The target is the fluoride-specific ion channel FluC from Corynebacterium.

Target sequence: MVLVCVAGTGALGGALRYLLARFPGGLTGTWLANMGGSLAAGVAFGIDGIAHTALAAGFAGALSTLSTLVAEFGGLAKARRWWKLAGYTAATVLGGLVFAGLGLWLSQ

Starting minibinder sequence: DPKEDIKPLETIISALSKALEPISELVSKHVKSPEAKIFIIGILSAPLFILQNILEDFKEEDDN

Modelled complex:
Amino acid sequence: MVLVCVAGTGALGGALRYLLARFPGGLTGTWLANMGGSLAAGVAFGIDGIAHTALAAGFAGALSTLSTLVAEFGGLAKARRWWKLAGYTAATVLGGLVFAGLGLWLSQ
Amino acid sequence: DPKEDIKPLETIISALSKALEPISELVSKHVKSPEAKIFIIGILSAPLFILQNILEDFKEEDDN
């Protein structure tokens, strides 16, 4: 049962990540996917059992994309686009704090 | 000037590292659950970890 639920929510999270990579795309798409994943993972703290595992490990895990973030940071650094790298870093840190915190607040 | 070339990256890493200290103190003060605390600190630390690894890659390329 747990494997089926996690696989199902993972498929939904992965589909959303794919759409975000295609629809706004670029840094914005990656940022939205990671912020959505942070929010979902935060909300999962208020849920028990299979639903917690499905939301946190399945959906949030599949929606978030650390590997794309690494490639984007590396690409900006290699292109010497330091101002954009600093801005994207700040957006990632501050957005992560806000959305993860909001998720935890909602989970109460 | 390879060392000059990577100074902006070192500056970003230093600024982020300094900013994360008060932010993590604020998180520890307001977030009581050890699991939730680890969760948020992990999210905040990931960009720093990534940038540090990118810096190491640049230094290894310079040495080779």

None of these binders has been made or tested, so every structure and binding outcome here is a computed prediction.

## Variant 1: positions 27 and 37

Problem: What's the binding verdict on the binder swaps Val27→Leu/Lys37→Val?

Solution: Unfavorable: predicted binding is far weaker, and the starting design remains the running best. Val27 only grazes the target's Leu97, and Lys37 has no consistent partner, yet the variant cannot be placed reliably on the target. The contacts don't explain so large a loss, though valine's poor fit in helices may contribute.

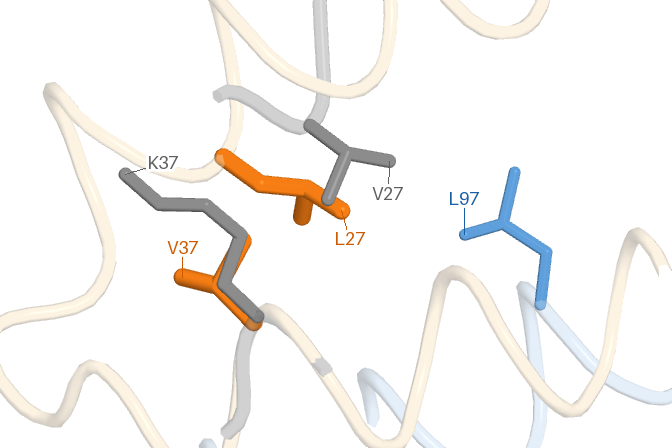
Val27→Leu/Lys37→Val with the target's Leu97, showing old side chains in gray, new ones in orange and target residues in blue. Dashes in these pictures mark polar contacts in a single prediction; the text counts only contacts that most of the models share.

## Variant 2: positions 9 and 44

Problem: Can you tell whether Leu9→Val/Leu44→Met improves or worsens binding?

Solution: It worsens predicted binding sharply, and neither swap is kept. Val9 still meets the target's Trp82 and adds Leu85, while Met44 holds the target's Leu97 but loses Val93. Elsewhere, the binder's Asp5 loses its salt bridge to the target's Arg80, and the binder's Pro8 moves from target Trp82 to Trp83. The start of the binder's first helix seems to shift, which may be the costly part.

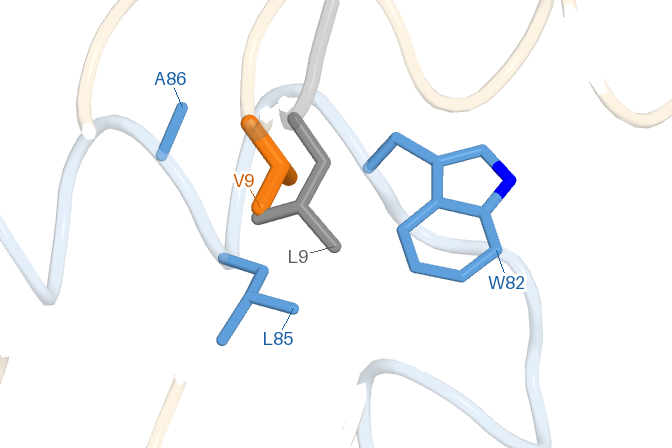
Leu9→Val with the target's Trp82, Leu85 and Ala86, the old binder overlaid on the new pose.

## Variant 3: positions 20 and 46

Problem: Would Leu20→Met/Ala46→Asn hurt how this binder sticks?

Solution: Yes, it's predicted to hurt, so the pair is dropped. Met20 loses leucine's faint contact with the target's Val93, while Asn46 sits more firmly against the target's Leu66 than alanine does. The binder's Glu35 gains a hydrogen bond to the target's His52, but its Ala36 and Phe39 both leave the target's Leu104. New polar contacts may not repay that lost hydrophobic packing.

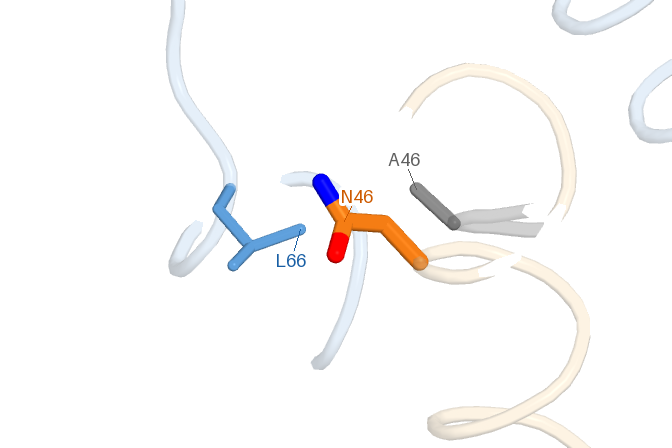
Ala46→Asn beside the target's Leu66.

## Variant 4: positions 5 and 58

Problem: Is the Asp5→Tyr/Phe58→Tyr variant predicted to be the better binder?

Solution: No, it is predicted to be much worse, and the running best stands. Asp5 forms a salt bridge with the target's Arg80, and Phe58 rests on the target's Ala77 and Lys78. With tyrosines at both sites, no dependable binding mode emerges. Losing the negative charge is a plausible cause, but the added hydroxyl at 58 could also be responsible.

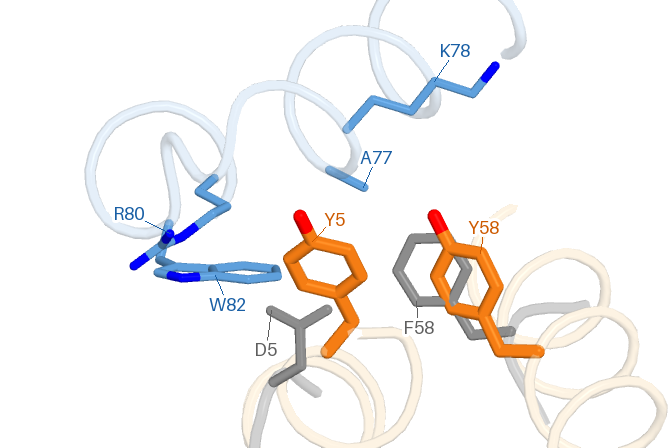
Asp5→Tyr/Phe58→Tyr with the target's Ala77, Lys78, Arg80 and Trp82.

## Variant 5: position 8

Problem: Does the Pro8→Ile variant outperform the running best at binding?

Solution: No, they are predicted to perform alike, and the design is unchanged. Isoleucine lies against the target's Trp82, as proline does, and the binder's Asp5 joins it there. However, the binder's Ile12 loses the target's Leu85 and Ala86, and its Leu16 trades target Val93 for Thr89. The gains and losses may cancel.

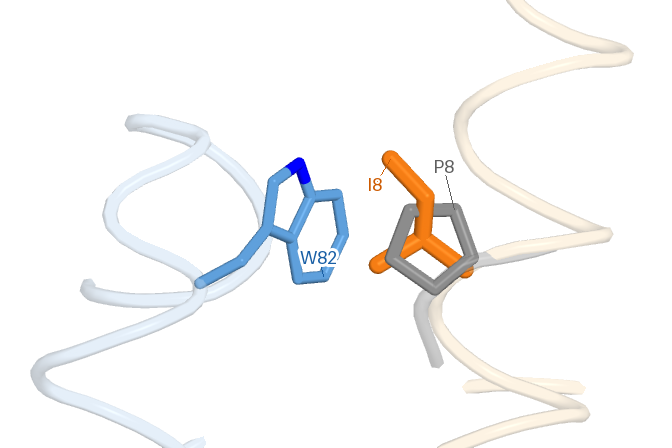
Pro8→Ile beside the target's Trp82.

## Variant 6: position 12

Problem: What's the binding verdict on Ile12→Met?

Solution: Indifferent: no real change is predicted, and the starting design holds its place. The longer, more flexible methionine keeps isoleucine's contacts with the target's Leu85 and Ala86 and also reaches Trp82. This hydrophobic patch appears to accept either side chain.

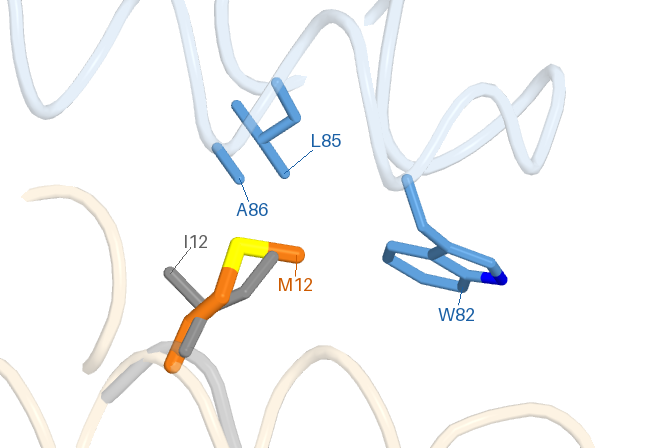
Ile12→Met with the target's Trp82, Leu85 and Ala86.

## Variant 7: positions 5 and 16

Problem: Does Asp5→Pro/Leu16→Lys improve or worsen binding?

Solution: It greatly worsens predicted binding, and both swaps are discarded. The variant has no convincing docked structure. Proline cannot replace Asp5's salt bridge to the target's Arg80, and lysine brings a charge to where Leu16 meets the target's nonpolar Val93. Either change could account for the damage.

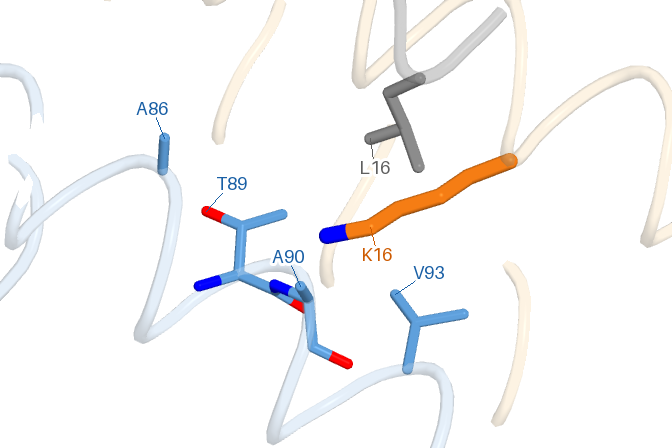
Leu16→Lys with the target's Ala86, Thr89, Ala90 and Val93.

## Variant 8: position 8

Problem: Would Pro8→Val hurt how this binder sticks?

Solution: No, the prediction shows no real effect, so the running best stays. Valine keeps the contact with the target's Trp82 and brings the same shifts as isoleucine, including the binder's Ile12 leaving target Leu85 and Ala86. The broad tryptophan ring seems to tolerate several nonpolar partners.

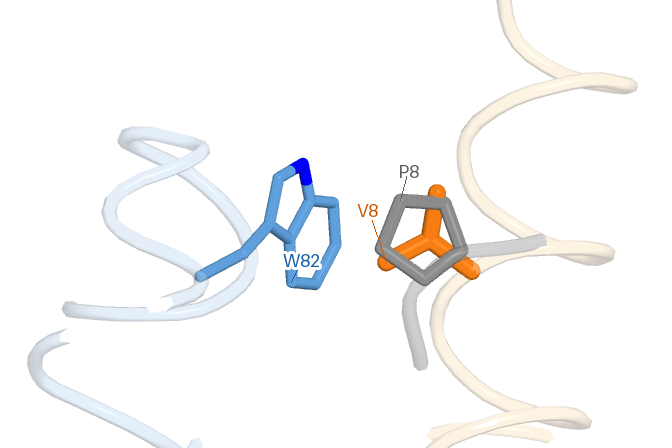
Pro8→Val beside the target's Trp82.

## Variant 9: positions 12 and 47

Problem: Is the Ile12→Met/Pro47→Ser variant predicted to be the better binder?

Solution: No, it is predicted to be far worse and is set aside. Its placement on the target becomes uncertain. Met12 alone is neutral at the target's Leu85 and Ala86, which points to Ser47. The binder's Pro47 nestles among the target's Phe73, Thr92 and Val93, and a small, polar serine probably fills that largely hydrophobic site poorly.

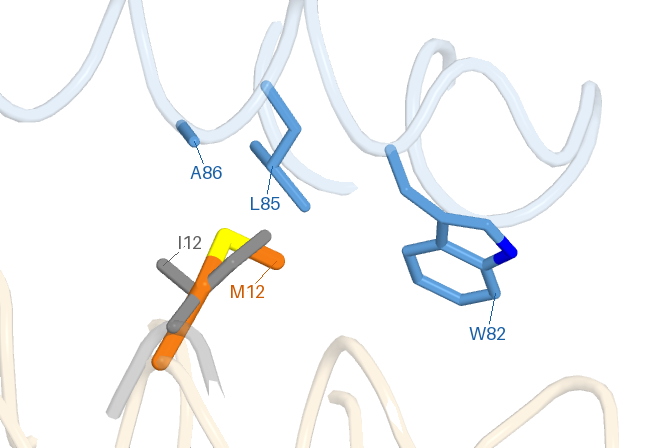
Ile12→Met alongside the target's Trp82, Leu85 and Ala86.

## Variant 10: positions 36 and 54

Problem: Does the Ala36→Ile/Ile54→Ala variant outperform the running best?

Solution: No, it is predicted to underperform badly, and neither swap survives. Ala36 fits against the target's Phe45 and Leu104, while Ile54 covers the target's Phe73 and Gly74. The variant gives no trustworthy complex. Isoleucine may crowd the first site, alanine may leave a gap at the second, or both.

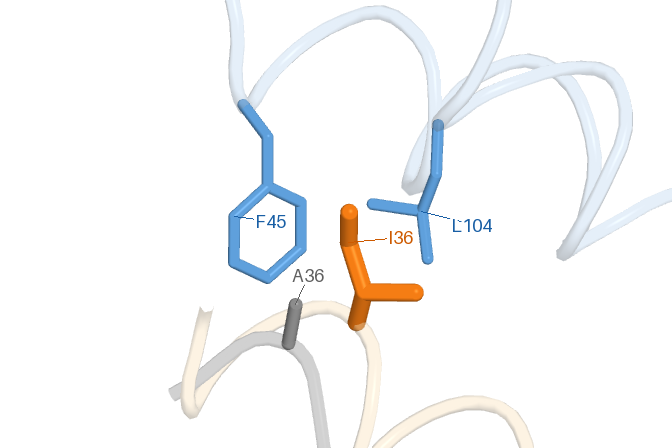
Ala36→Ile with the target's Phe45 and Leu104, the variant overlaid on the earlier design's pose.

## Variant 11: positions 12 and 46

Problem: What's the binding verdict on Ile12→Met/Ala46→Gln?

Solution: Favorable: predicted binding is stronger, and this variant becomes the running best. Met12 again adds the target's Trp82 to Leu85 and Ala86. Gln46, like alanine, only brushes the target's Leu66, and the binder's Ile40 gains the target's Ala100. Since Met12 alone is neutral, Gln46 seems to matter, by itself or together with methionine, though its own contacts don't show why.

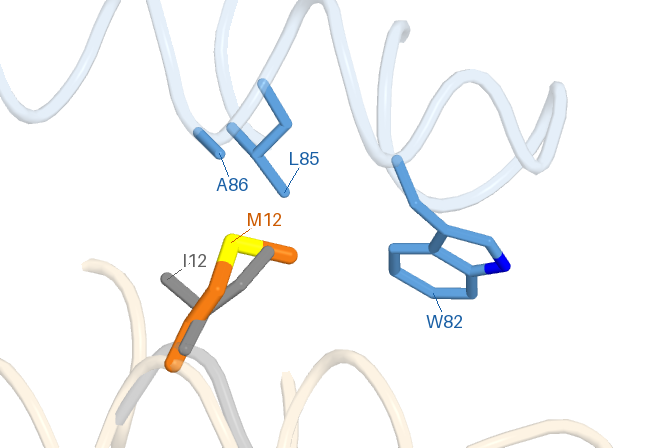
Ile12→Met next to the target's Trp82, Leu85 and Ala86.

## Variant 12: positions 16 and 43

Problem: Can you tell whether Leu16→Met/Ile43→Asn improves or worsens binding?

Solution: It worsens predicted binding by a wide margin, so the pair is left behind. Met16 keeps the target's Val93 and adds Thr89. Asn43 exchanges isoleucine's packing against the target's Ser38 and Gly96 for a hydrogen bond to that serine. The binder's Ala36 also loses target Phe45, and its Ile40 loses target Ala100. Burying an amide strips away its water, a cost the new bond may not cover, although the swaps are not tested separately.

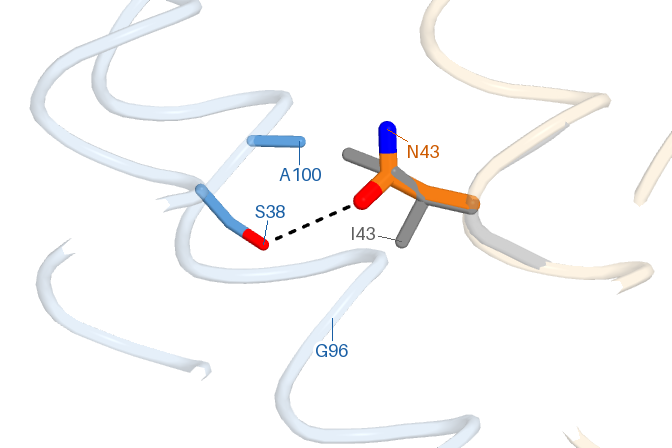
Ile43→Asn with the target's Ser38, Gly96 and Ala100.

## Variant 13: position 8

Problem: Would Pro8→Ile hurt binding now that the binder carries Met12 and Gln46?

Solution: No, it's actually predicted to help, and Ile8 joins the running best. It takes over proline's contact with the target's Trp82, which the binder's Asp5 also gains and its Met12 gives up. Farther along, the binder's Ile23 picks up the target's Leu97. Unlike Ile12 in variant 5, Met12 stays on the target's Leu85 and Ala86, which may be why a once neutral swap now pays off.

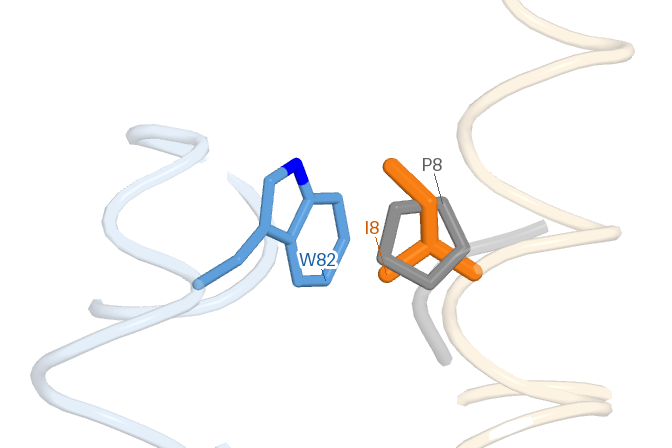
Pro8→Ile with the target's Trp82.

## Variant 14: position 35

Problem: Is the Glu35→Lys variant predicted to be the better binder?

Solution: No, it is predicted to be comparable, and Glu35 stays. Either side chain merely skims the target's Phe45, and no other contacts change. Reversing the charge probably matters little because this position lies at the rim of the interface.

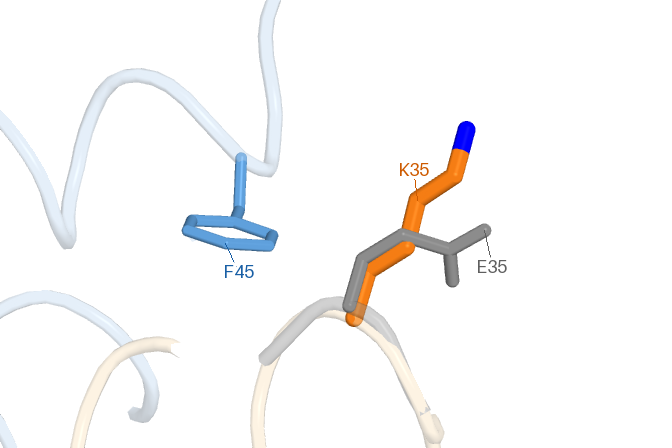
Glu35→Lys beside the target's Phe45.

## Variant 15: position 5

Problem: Does the Asp5→Leu variant outperform the running best?

Solution: No, its predicted binding falls far short, and Asp5 is retained. Aspartate touches the target's Arg80 and Trp82 and pairs its charge with the arginine. Leucine has a similar branched shape but no charge, and with it the binder finds no well-defined position. This lone swap shows that position 5 matters, most likely through the salt bridge.

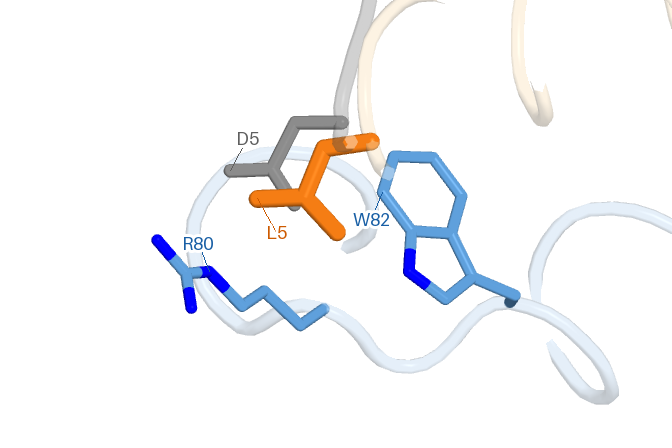
Asp5→Leu with the target's Arg80 and Trp82.

## Variant 16: positions 23 and 54

Problem: What's the binding verdict on Ile23→Ala/Ile54→Met?

Solution: Unfavorable: weaker binding is predicted, and both isoleucines stay. Ala23 no longer reaches the target's Leu97. Met54 preserves the contacts with the target's Phe73 and Gly74, but the binder's nearby Leu51 loses target Leu85. Thinner hydrophobic packing at either site could explain the decline.

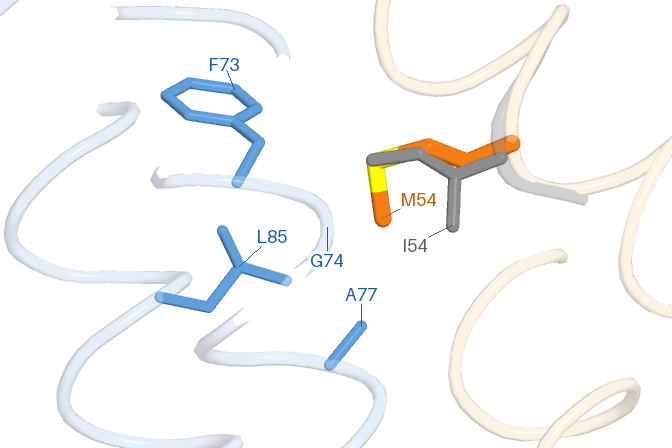
Ile54→Met with the target's Phe73, Gly74, Ala77 and Leu85.

## Variant 17: positions 8 and 44

Problem: Does Ile8→Val/Leu44→Ala improve or worsen binding?

Solution: Neither; the prediction looks neutral, and the running best is unchanged. Val8 still meets the target's Trp82, while Ala44 keeps the target's Leu97 and loses Val93. Binder neighbors may compensate: Ile40 gains target Leu97, Ile50 gains target Leu66, and Ile43 trades target Ser38 for Ala100. Position 44 loses the same contact in variant 2, so that loss alone probably doesn't explain the earlier drop.

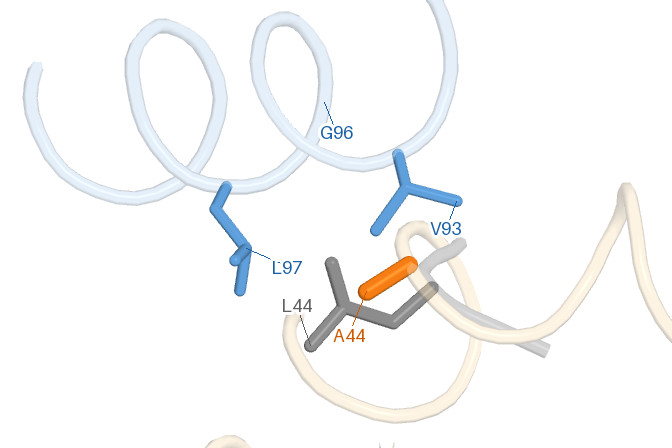
Leu44→Ala with the target's Val93, Gly96 and Leu97.

## What this target wants

The best design overall is variant 13, which carries Pro8→Ile/Ile12→Met/Ala46→Gln and is predicted to bind far better than the start.

Final sequence: DPKEDIKILETMISALSKALEPISELVSKHVKSPEAKIFIIGILSQPLFILQNILEDFKEEDDN

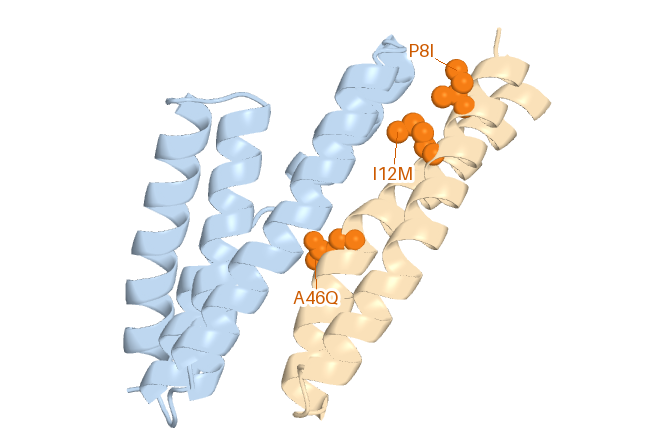
The final complex, with the target in pale blue, the binder in pale orange and the side chains changed by Pro8→Ile/Ile12→Met/Ala46→Gln as orange spheres.

The predictions favor a long hydrophobic face with a charged anchor at one end. On the binder's first helix, that anchor is Asp5, paired with the target's Arg80. Nonpolar side chains follow: Ile8 and Leu9 on target Trp82, Met12 on target Leu85 and Ala86, Leu16 on target Thr89, and Ile23 on target Leu97.

On the binder's second helix, small Ala36, aromatic Phe39 and aliphatic Ile40 cover the target's patch around Phe45, Ala100 and Leu104, and the binder's Ile43 lies over target Ser38 and Gly96. The binder's Pro47, Ile50, Leu51 and Ile54 surround the target's Phe73, while its Phe58 rests on target Ala77 and Lys78. Polar Gln46, which ends up against the target's Leu66, is favored alongside Met12.

The predictions argue against removing the binder's negative charge at 5 or replacing its Pro47 with serine. Paired swaps suggest, less firmly, avoiding charge at 16, polarity at 43, bulk at 36, and alanine at 23 or 54. Position 35 accepts either charge, and position 8 takes several nonpolar side chains. Neutral swaps there deserve another try once their neighbors change, since Ile8 is favored only after Met12 and Gln46 are in place.